# A minibinder on the strand edge of a glutamate synthase domain

The binder covers an exposed beta strand near the target's N terminus, along with a neighbouring hydrophobic patch and loop. The target is a bacterial protein containing a glutamate synthase alpha subunit C-terminal domain.

Target sequence: MLTRCRIRFDGSLGYFGCGLIDGPEIHITGRVGWSACENMMSGVVVVDHNAGSLTGAAMRGGDLVVKGRVGARTGIDQKGGSIIVLGDAGSMTGFMMQRGRMVLCGDVGPGLGDSMYDGTIYVGGKVKALGIDCVPGEWTDADTEFIERKFRIYGLGSPPDLQKFVCGKKLYNYDNLEPAERKLVL

Starting binder sequence: MKATKLPDGSLRVILKADNRSASRRAFEVVAEVAKEREAEGAKEVTATVKYNEETGIVTIIFSP

Predicted starting complex, target first:
Amino acid sequence: MLTRCRIRFDGSLGYFGCGLIDGPEIHITGRVGWSACENMMSGVVVVDHNAGSLTGAAMRGGDLVVKGRVGARTGIDQKGGSIIVLGDAGSMTGFMMQRGRMVLCGDVGPGLGDSMYDGTIYVGGKVKALGIDCVPGEWTDADTEFIERKFRIYGLGSPPDLQKFVCGKKLYNYDNLEPAERKLVL
Amino acid sequence: MKATKLPDGSLRVILKADNRSASRRAFEVVAEVAKEREAEGAKEVTATVKYNEETGIVTIIFSP
Repeated sequence: MLTRCRIRFDGSLGYFGCGLIDGPEIHITGRVGWSACENMMSGVVVVDHNAGSLTGAAMRGGDLVVKGRVGARTGIDQKGGSIIVLGDAGSMTGFMMQRGRMVLCGDVGPGLGDSMYDGTIYVGGKVKALGIDCVPGEWTDADTEFIERKFRIYGLGSPPDLQKFVCGKKLYNYDNLEPAERKLVL
Repeated sequence: MKATKLPDGSLRVILKADNRSASRRAFEVVAEVAKEREAEGAKEVTATVKYNEETGIVTIIFSP
């Protein structure tokens, strides 16, 4: 079904799982209690206020925008898509991130990006403590283009100065290794 | 669940759900209506959802 869906949730919700969401545009005018957009595959969700713990858990694609703060383990197991938060984020945000991008404009709790495999996390506020495998990354023009485009699309104003974080652990990517390196990985 | 066509052409759907299921139930209804409207040639479906936590009532209004 290729019908464009626009859904406005007028008010707040407790749980908002997105396991079957593929393509709709969703606007929540209130807050979400927990698990905002869990398992989202595509589409857009904009939350005008706070979201709770597990926001964007296991997202595979699409955009999730939270104009307030988010709770612990936001973006846990993120596999793709974009999570944009204008407020603060809780502990263990980005735990086991595999792919995708997170923009966290506020302060972030301890354990940022712990055990991440890949993906990119941008932080505008204070980083209380990085998690294991999460390290500062080098800024490129692609980062600027991504941030400016998303802020323009969603009308978020000017982005703050952002710090970039990526996976610092060298995981052997067997398909990209030179022949000599493949012998070392076995 | 009760569906009523309003005088302005809107479709109102009322159902009851608890806090854990309200969003899923609303999305299921929207998906069903979207399928029906797509089959009739519609290119876009717009819905507004309200959930009253005290009563458990979910109200969904589909634009014409």

The 64-residue binder pairs its third strand with the target's strand and lays its first helix over the patch. All structures and binding effects here are computed predictions, not experimental findings. Each step makes one or more replacements in the incumbent, the best binder so far.

## The helix and the paired strand

Step 1 changes A to G at position 26, where the helix rests against target F9. The predicted hold on the target is looser, so the starting design stays. Glycine makes no lasting contact, and the likely costs are the missing methyl group and a more flexible helix.

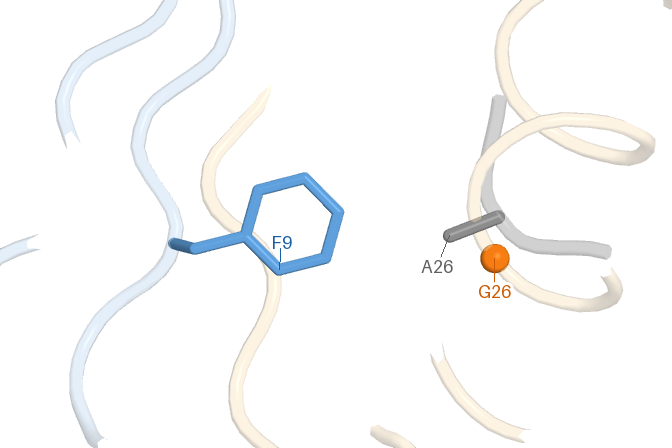
A to G at position 26 beside target F9, with the old side chain gray, the new orange and the target blue. In every panel, a dashed line is a polar contact in that particular model; the text goes by what most predictions agree on, which may be fewer bonds.

Step 2 combines K to Y at position 43, V to S at position 45 and V to F at position 49. The old residues form backbone hydrogen bonds along target R4, R6, R8 and D10, and V49 also touches target F9. The computed verdict is that binding worsens, and the set is dropped. Both Y43 and S45 lose backbone pairing with target R4, while F49 adds target L13. Fraying of the strand pair may outweigh that gain.

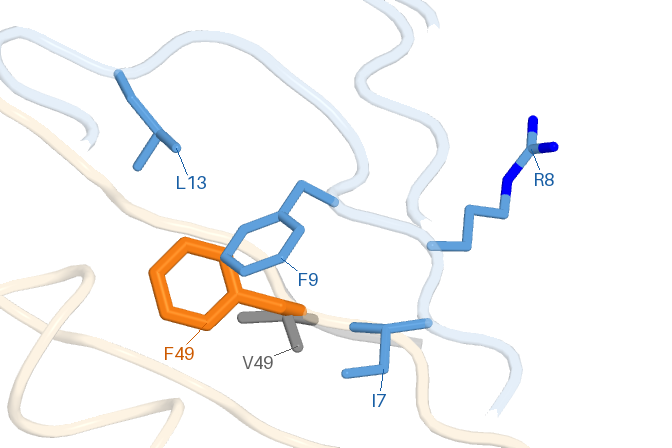
V to F at position 49, with target I7, R8, F9 and L13.

Step 3 changes F to L at position 27, a helix residue lying against target I7 and I21. This variant is predicted to bind more strongly than the incumbent and takes its place. Leucine meets target F9 and I26, and binder S23 shifts from target F16 to L13 and G17. A smaller hydrophobic side chain probably lets the helix settle better on the patch.

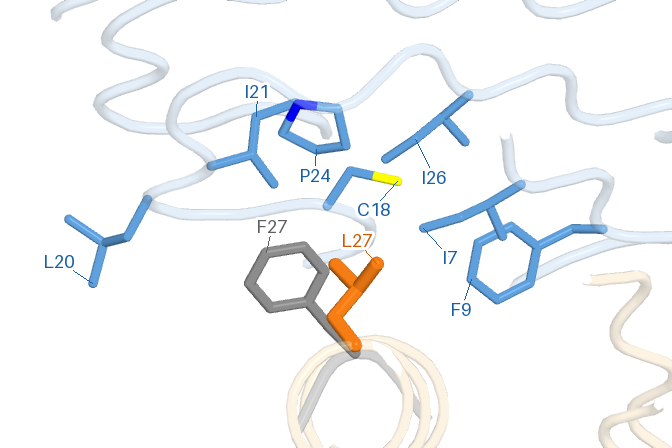
F to L at position 27, with target residues including I7, F9, I21 and I26.

## The strand and its flanking loops

Step 4 changes T to N at position 46, a strand residue that only grazes target R6. Predicted affinity stays at the incumbent's baseline, and threonine remains. Asparagine reaches that arginine just as faintly, so there seems little to gain or lose.

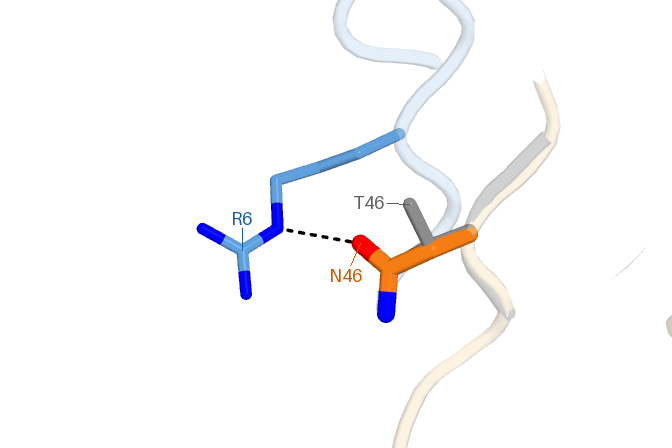
T to N at position 46, with target R6.

Step 5 brings K to R at position 50, I to P at position 57 and S to A at position 63. K50 forms a salt bridge with target D10, while the others make no lasting target contact. Predicted affinity is lost, and the set is discarded. R50 still touches target D10, but without the bridge. Proline, which lacks a backbone NH, may also disturb the binder's fourth strand.

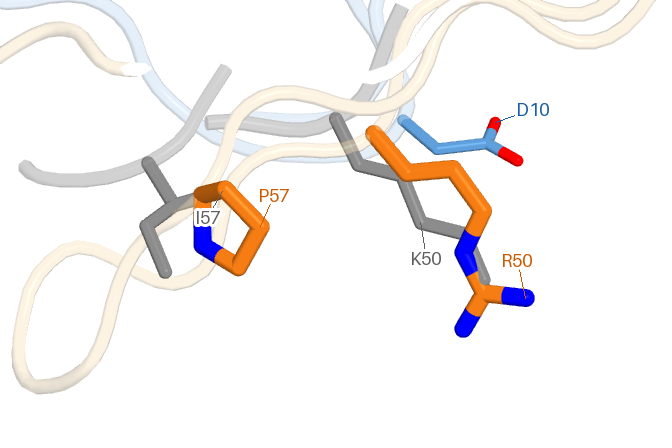
K to R at position 50 and I to P at position 57, with target D10.

Step 6 makes R to E at position 20, V to L at position 49 and E to A at position 53. Loop residue R20 lies against target Y15 and F16, V49 pairs with the target strand beside F9, and E53 brushes target S12. The modelled interface is far worse than that of the incumbent, which stays. E20 and L49 keep the old partners, L49 adds target I7, and A53 loses only a faint contact. These contacts do not explain so large a fall.

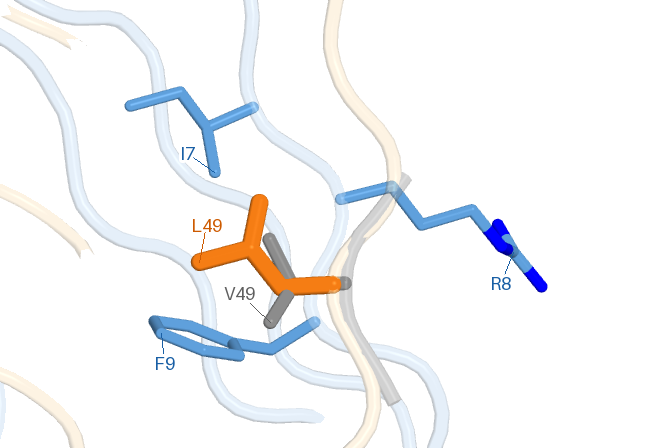
V to L at position 49, with target I7, R8 and F9.

Step 7 joins R to H at position 20, E to I at position 44 and K to L at position 50. R20 touches target Y15 and F16, while E44 and K50 form salt bridges with target R6 and D10 respectively. The predicted hold loosens, and nothing is kept. H20 retains only target Y15, both bridges vanish, and binder K43 loses its backbone bond to target R4. Any of these losses could contribute.

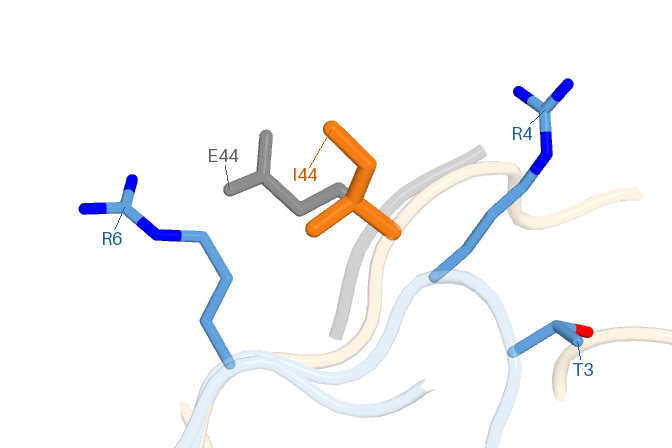
E to I at position 44, with target T3, R4 and R6.

Step 8 changes E to D at position 44, where glutamate lies along target R4 and R6 and pairs its charge with the latter. The computed verdict is steady binding, so glutamate stays. The shorter aspartate only skims target T3, R4 and R6, which suggests that this salt bridge adds little overall.

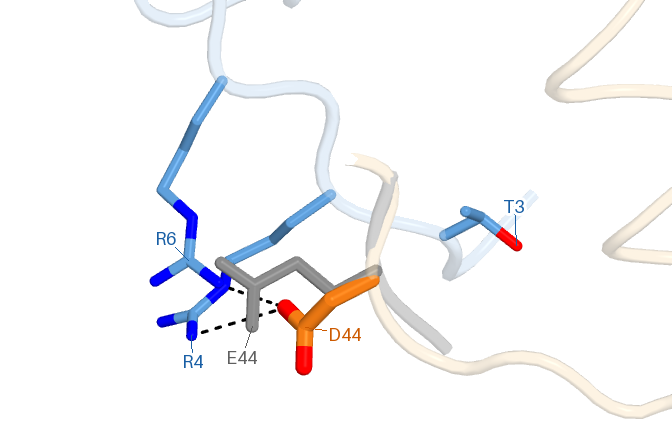
E to D at position 44, with target T3, R4 and R6.

Step 9 changes A to S at position 42, a loop residue whose backbone bonds to target T3. The variant is predicted to bind much like the incumbent and is not adopted. Serine keeps the bond, presumably because it does not involve the side chain.

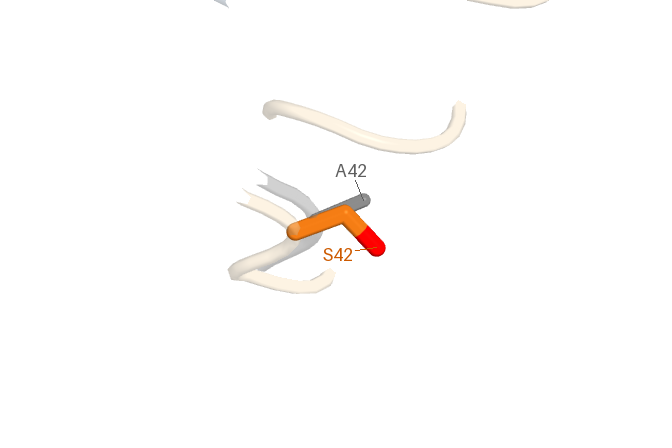
A to S at position 42, with no target residue near enough to draw.

Step 10 changes E to M at position 44, replacing the acid that lies against target R4 and R6. Relative to the incumbent, this raises predicted affinity, and methionine is carried forward. It touches both arginines without a salt bridge, and binder E38 gains a hydrogen bond to the backbone of target T3. Arginine has a hydrocarbon stem beneath its charged tip. A long, flexible, nonpolar side chain may cover these stems without the cost of stripping water from an acid.

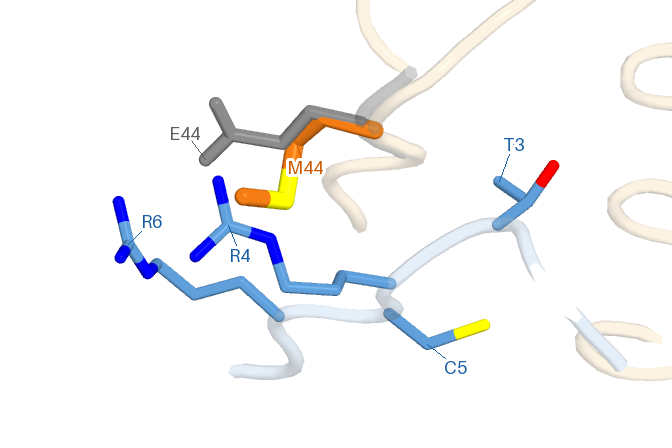
E to M at position 44, with target T3, R4, C5 and R6.

Step 11 returns to T to N at position 46, at the fringe of target R6, now with M44 nearby. Predicted affinity is neither gained nor lost, and the incumbent stands. Asparagine again grazes the arginine. The helix gains contacts with target L2 while binder E38 loses its own with target L2 and T3, perhaps an even exchange.

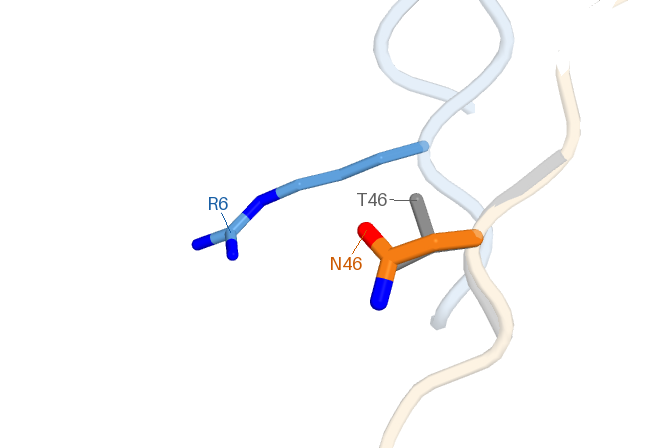
T to N at position 46, beside target R6.

## Around the target's N terminus

Step 12 combines A to K at position 34, T to N at position 46 and I to K at position 57. A34 in the helix touches target M1, T46 brushes target R6, and I57 has no regular target partner. The modelled interface is better than the incumbent's, and all three replacements are kept. K34 lies against target T3 and C5, while N46 remains marginal and K57 makes no lasting contact. The longer reach of K34 is a plausible cause, but no variant isolates it.

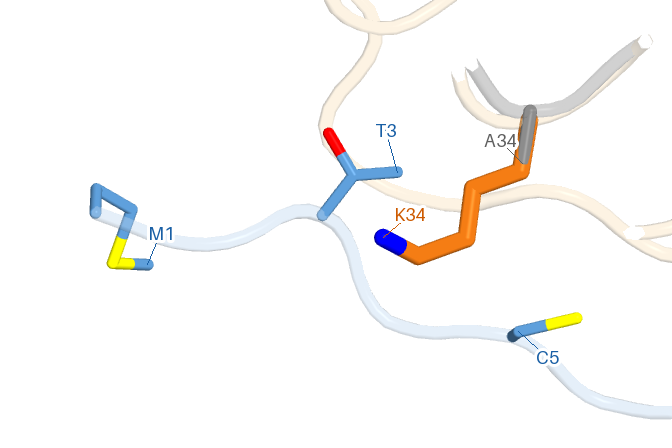
A to K at position 34, with target M1, T3 and C5.

Step 13 changes K to Y at position 43, a loop residue paired through its backbone with target R4. The predicted hold is neither tighter nor looser, so lysine stays. Tyrosine bonds to and leans on that arginine, but binder E38 and A42 lose their bonds to target T3. The effects may cancel.

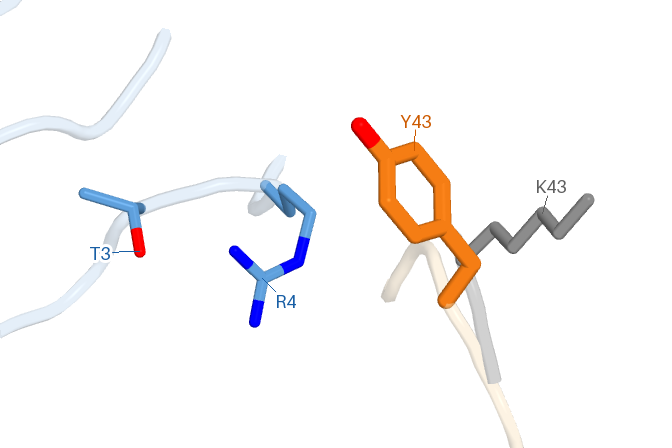
K to Y at position 43, with target T3 and R4.

## The hydrophobic patch and the adjoining strand

Step 14 makes A to K at position 26, L to E at position 27 and V to I at position 49. All three old residues touch target F9. The computed verdict is greatly worsened binding, and the set is rejected. The binder cannot be placed reliably, so its new contacts are unknown. Putting two charges against a hydrophobic patch is a likely difficulty.

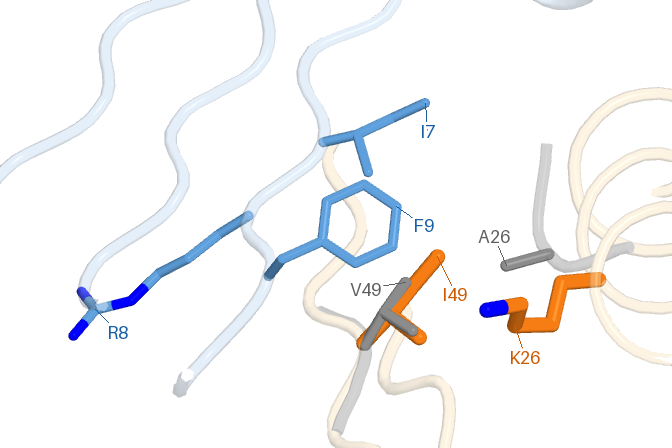
V to I at position 49 and A to K at position 26, with target I7, R8 and F9.

Step 15 brings L to A at position 27, K to R at position 34 and V to L at position 49. L27 and V49 contact target F9, and K34 contacts target T3 and C5. The variant is predicted to be a far weaker binder than the incumbent and is dropped. A27 meets target L20 and I21 instead, R34 bonds to the backbone of target T3 and D22, and L49 adds target I7. Binder N19 loses its backbone pairing with target Y15. Alanine may underfill the patch, although L49, shared with step 6, is also suspect.

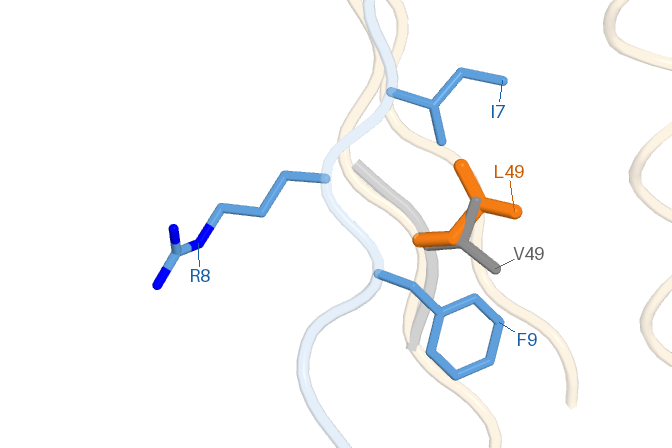
V to L at position 49, with target I7, R8 and F9.

Step 16 changes V to A at position 45, whose backbone pairs with target R4 and R6. Against the incumbent, this sharply lowers predicted affinity, and valine is retained. Alanine holds no stable target contact, although it has the same backbone atoms. Beta-branched valine favors an extended strand and probably holds those atoms in position, which also fits the bond lost with serine in step 2.

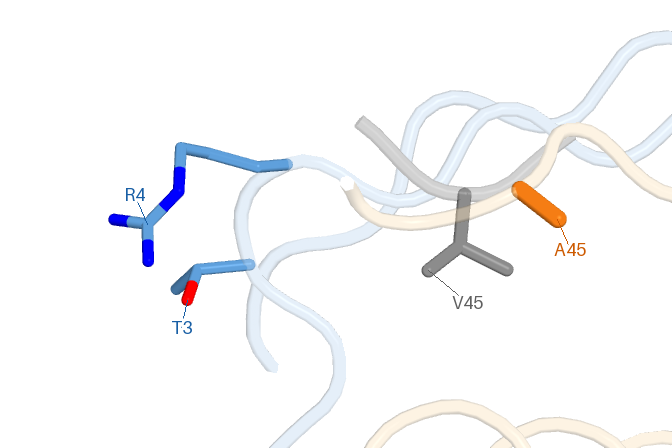
V to A at position 45, with target T3 and R4.

Step 17 joins L to I at position 27, V to Q at position 30 and A to K at position 47. L27 touches target F9, V30 touches target I7, and A47 pairs with target R6 and R8. Much predicted affinity is lost, and the incumbent stays. No dependable bound arrangement emerges. Larger polar side chains may fit poorly where helix and strand meet the target, but the three effects cannot be separated.

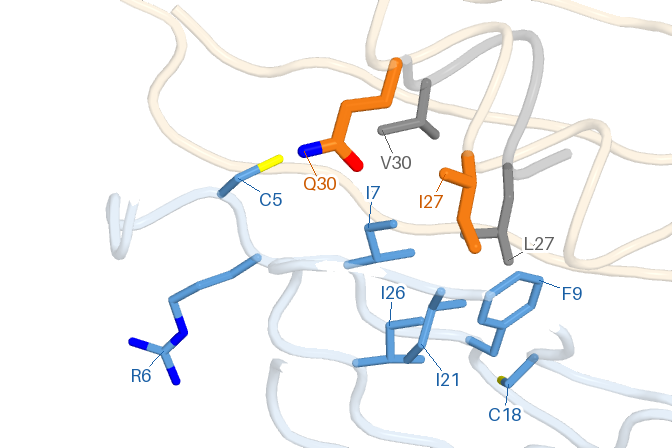
L to I at position 27 and V to Q at position 30, with target residues including C5, I7, F9 and I21.

Step 18 combines R to K at position 20, V to F at position 30 and A to L at position 42. R20 rests on target Y15 and F16, V30 meets target I7, and A42 bonds to target T3. The modelled interface is worse than the incumbent's, and the set is not kept. K20 moves to target W34, F30 adds target C5, and L42 keeps the backbone bond. Binder L27 leaves target F9, so the bulky ring may be displacing the helix.

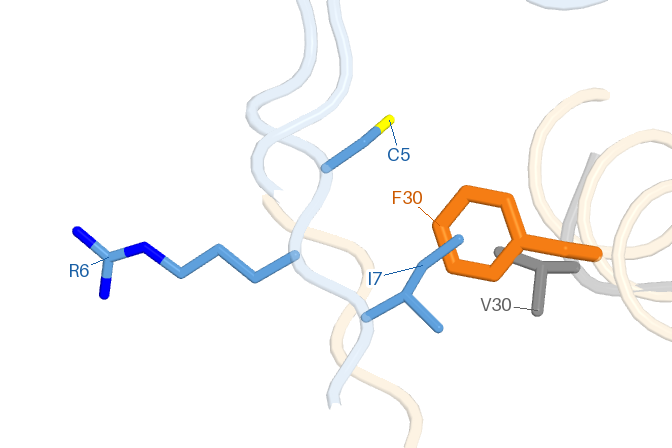
V to F at position 30, with target C5, R6 and I7.

## The whole interface

The best design is the one from step 12, predicted to bind far better than the start. It carries F to L at position 27, A to K at position 34, E to M at position 44, T to N at position 46 and I to K at position 57.

Final binder sequence: MKATKLPDGSLRVILKADNRSASRRALEVVAEVKKEREAEGAKMVNATVKYNEETGKVTIIFSP

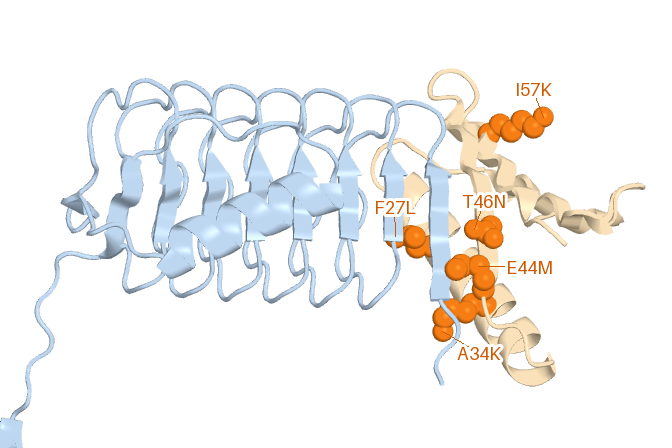
The final complex, with the target pale blue, the binder pale orange and side chains that differ from the start as orange spheres.

The predictions favor a binder that extends the target's sheet through the backbones of K43, V45, A47 and V49. Valine at position 45 has direct support, while A47 and V49 are only ever replaced alongside other residues. Methionine is preferred to an acid at position 44, across target R4 and R6, and lysine at position 50 supplies a salt bridge to target D10. Positions 42, 43 and 46 tolerate the single replacements tried.

On the helix, the predictions favor modest hydrophobic side chains, with A26 and L27 against target F9 and V30 against target I7. Binder N19, R20 and S23 hold the loop around target Y15, while binder K34 and E38 meet target T3. They disfavor glycine at position 26 and alanine at position 45. Less certainly, since the evidence comes from combined replacements, they argue against charged or bulky groups on the hydrophobic patch and anything larger than valine at position 49.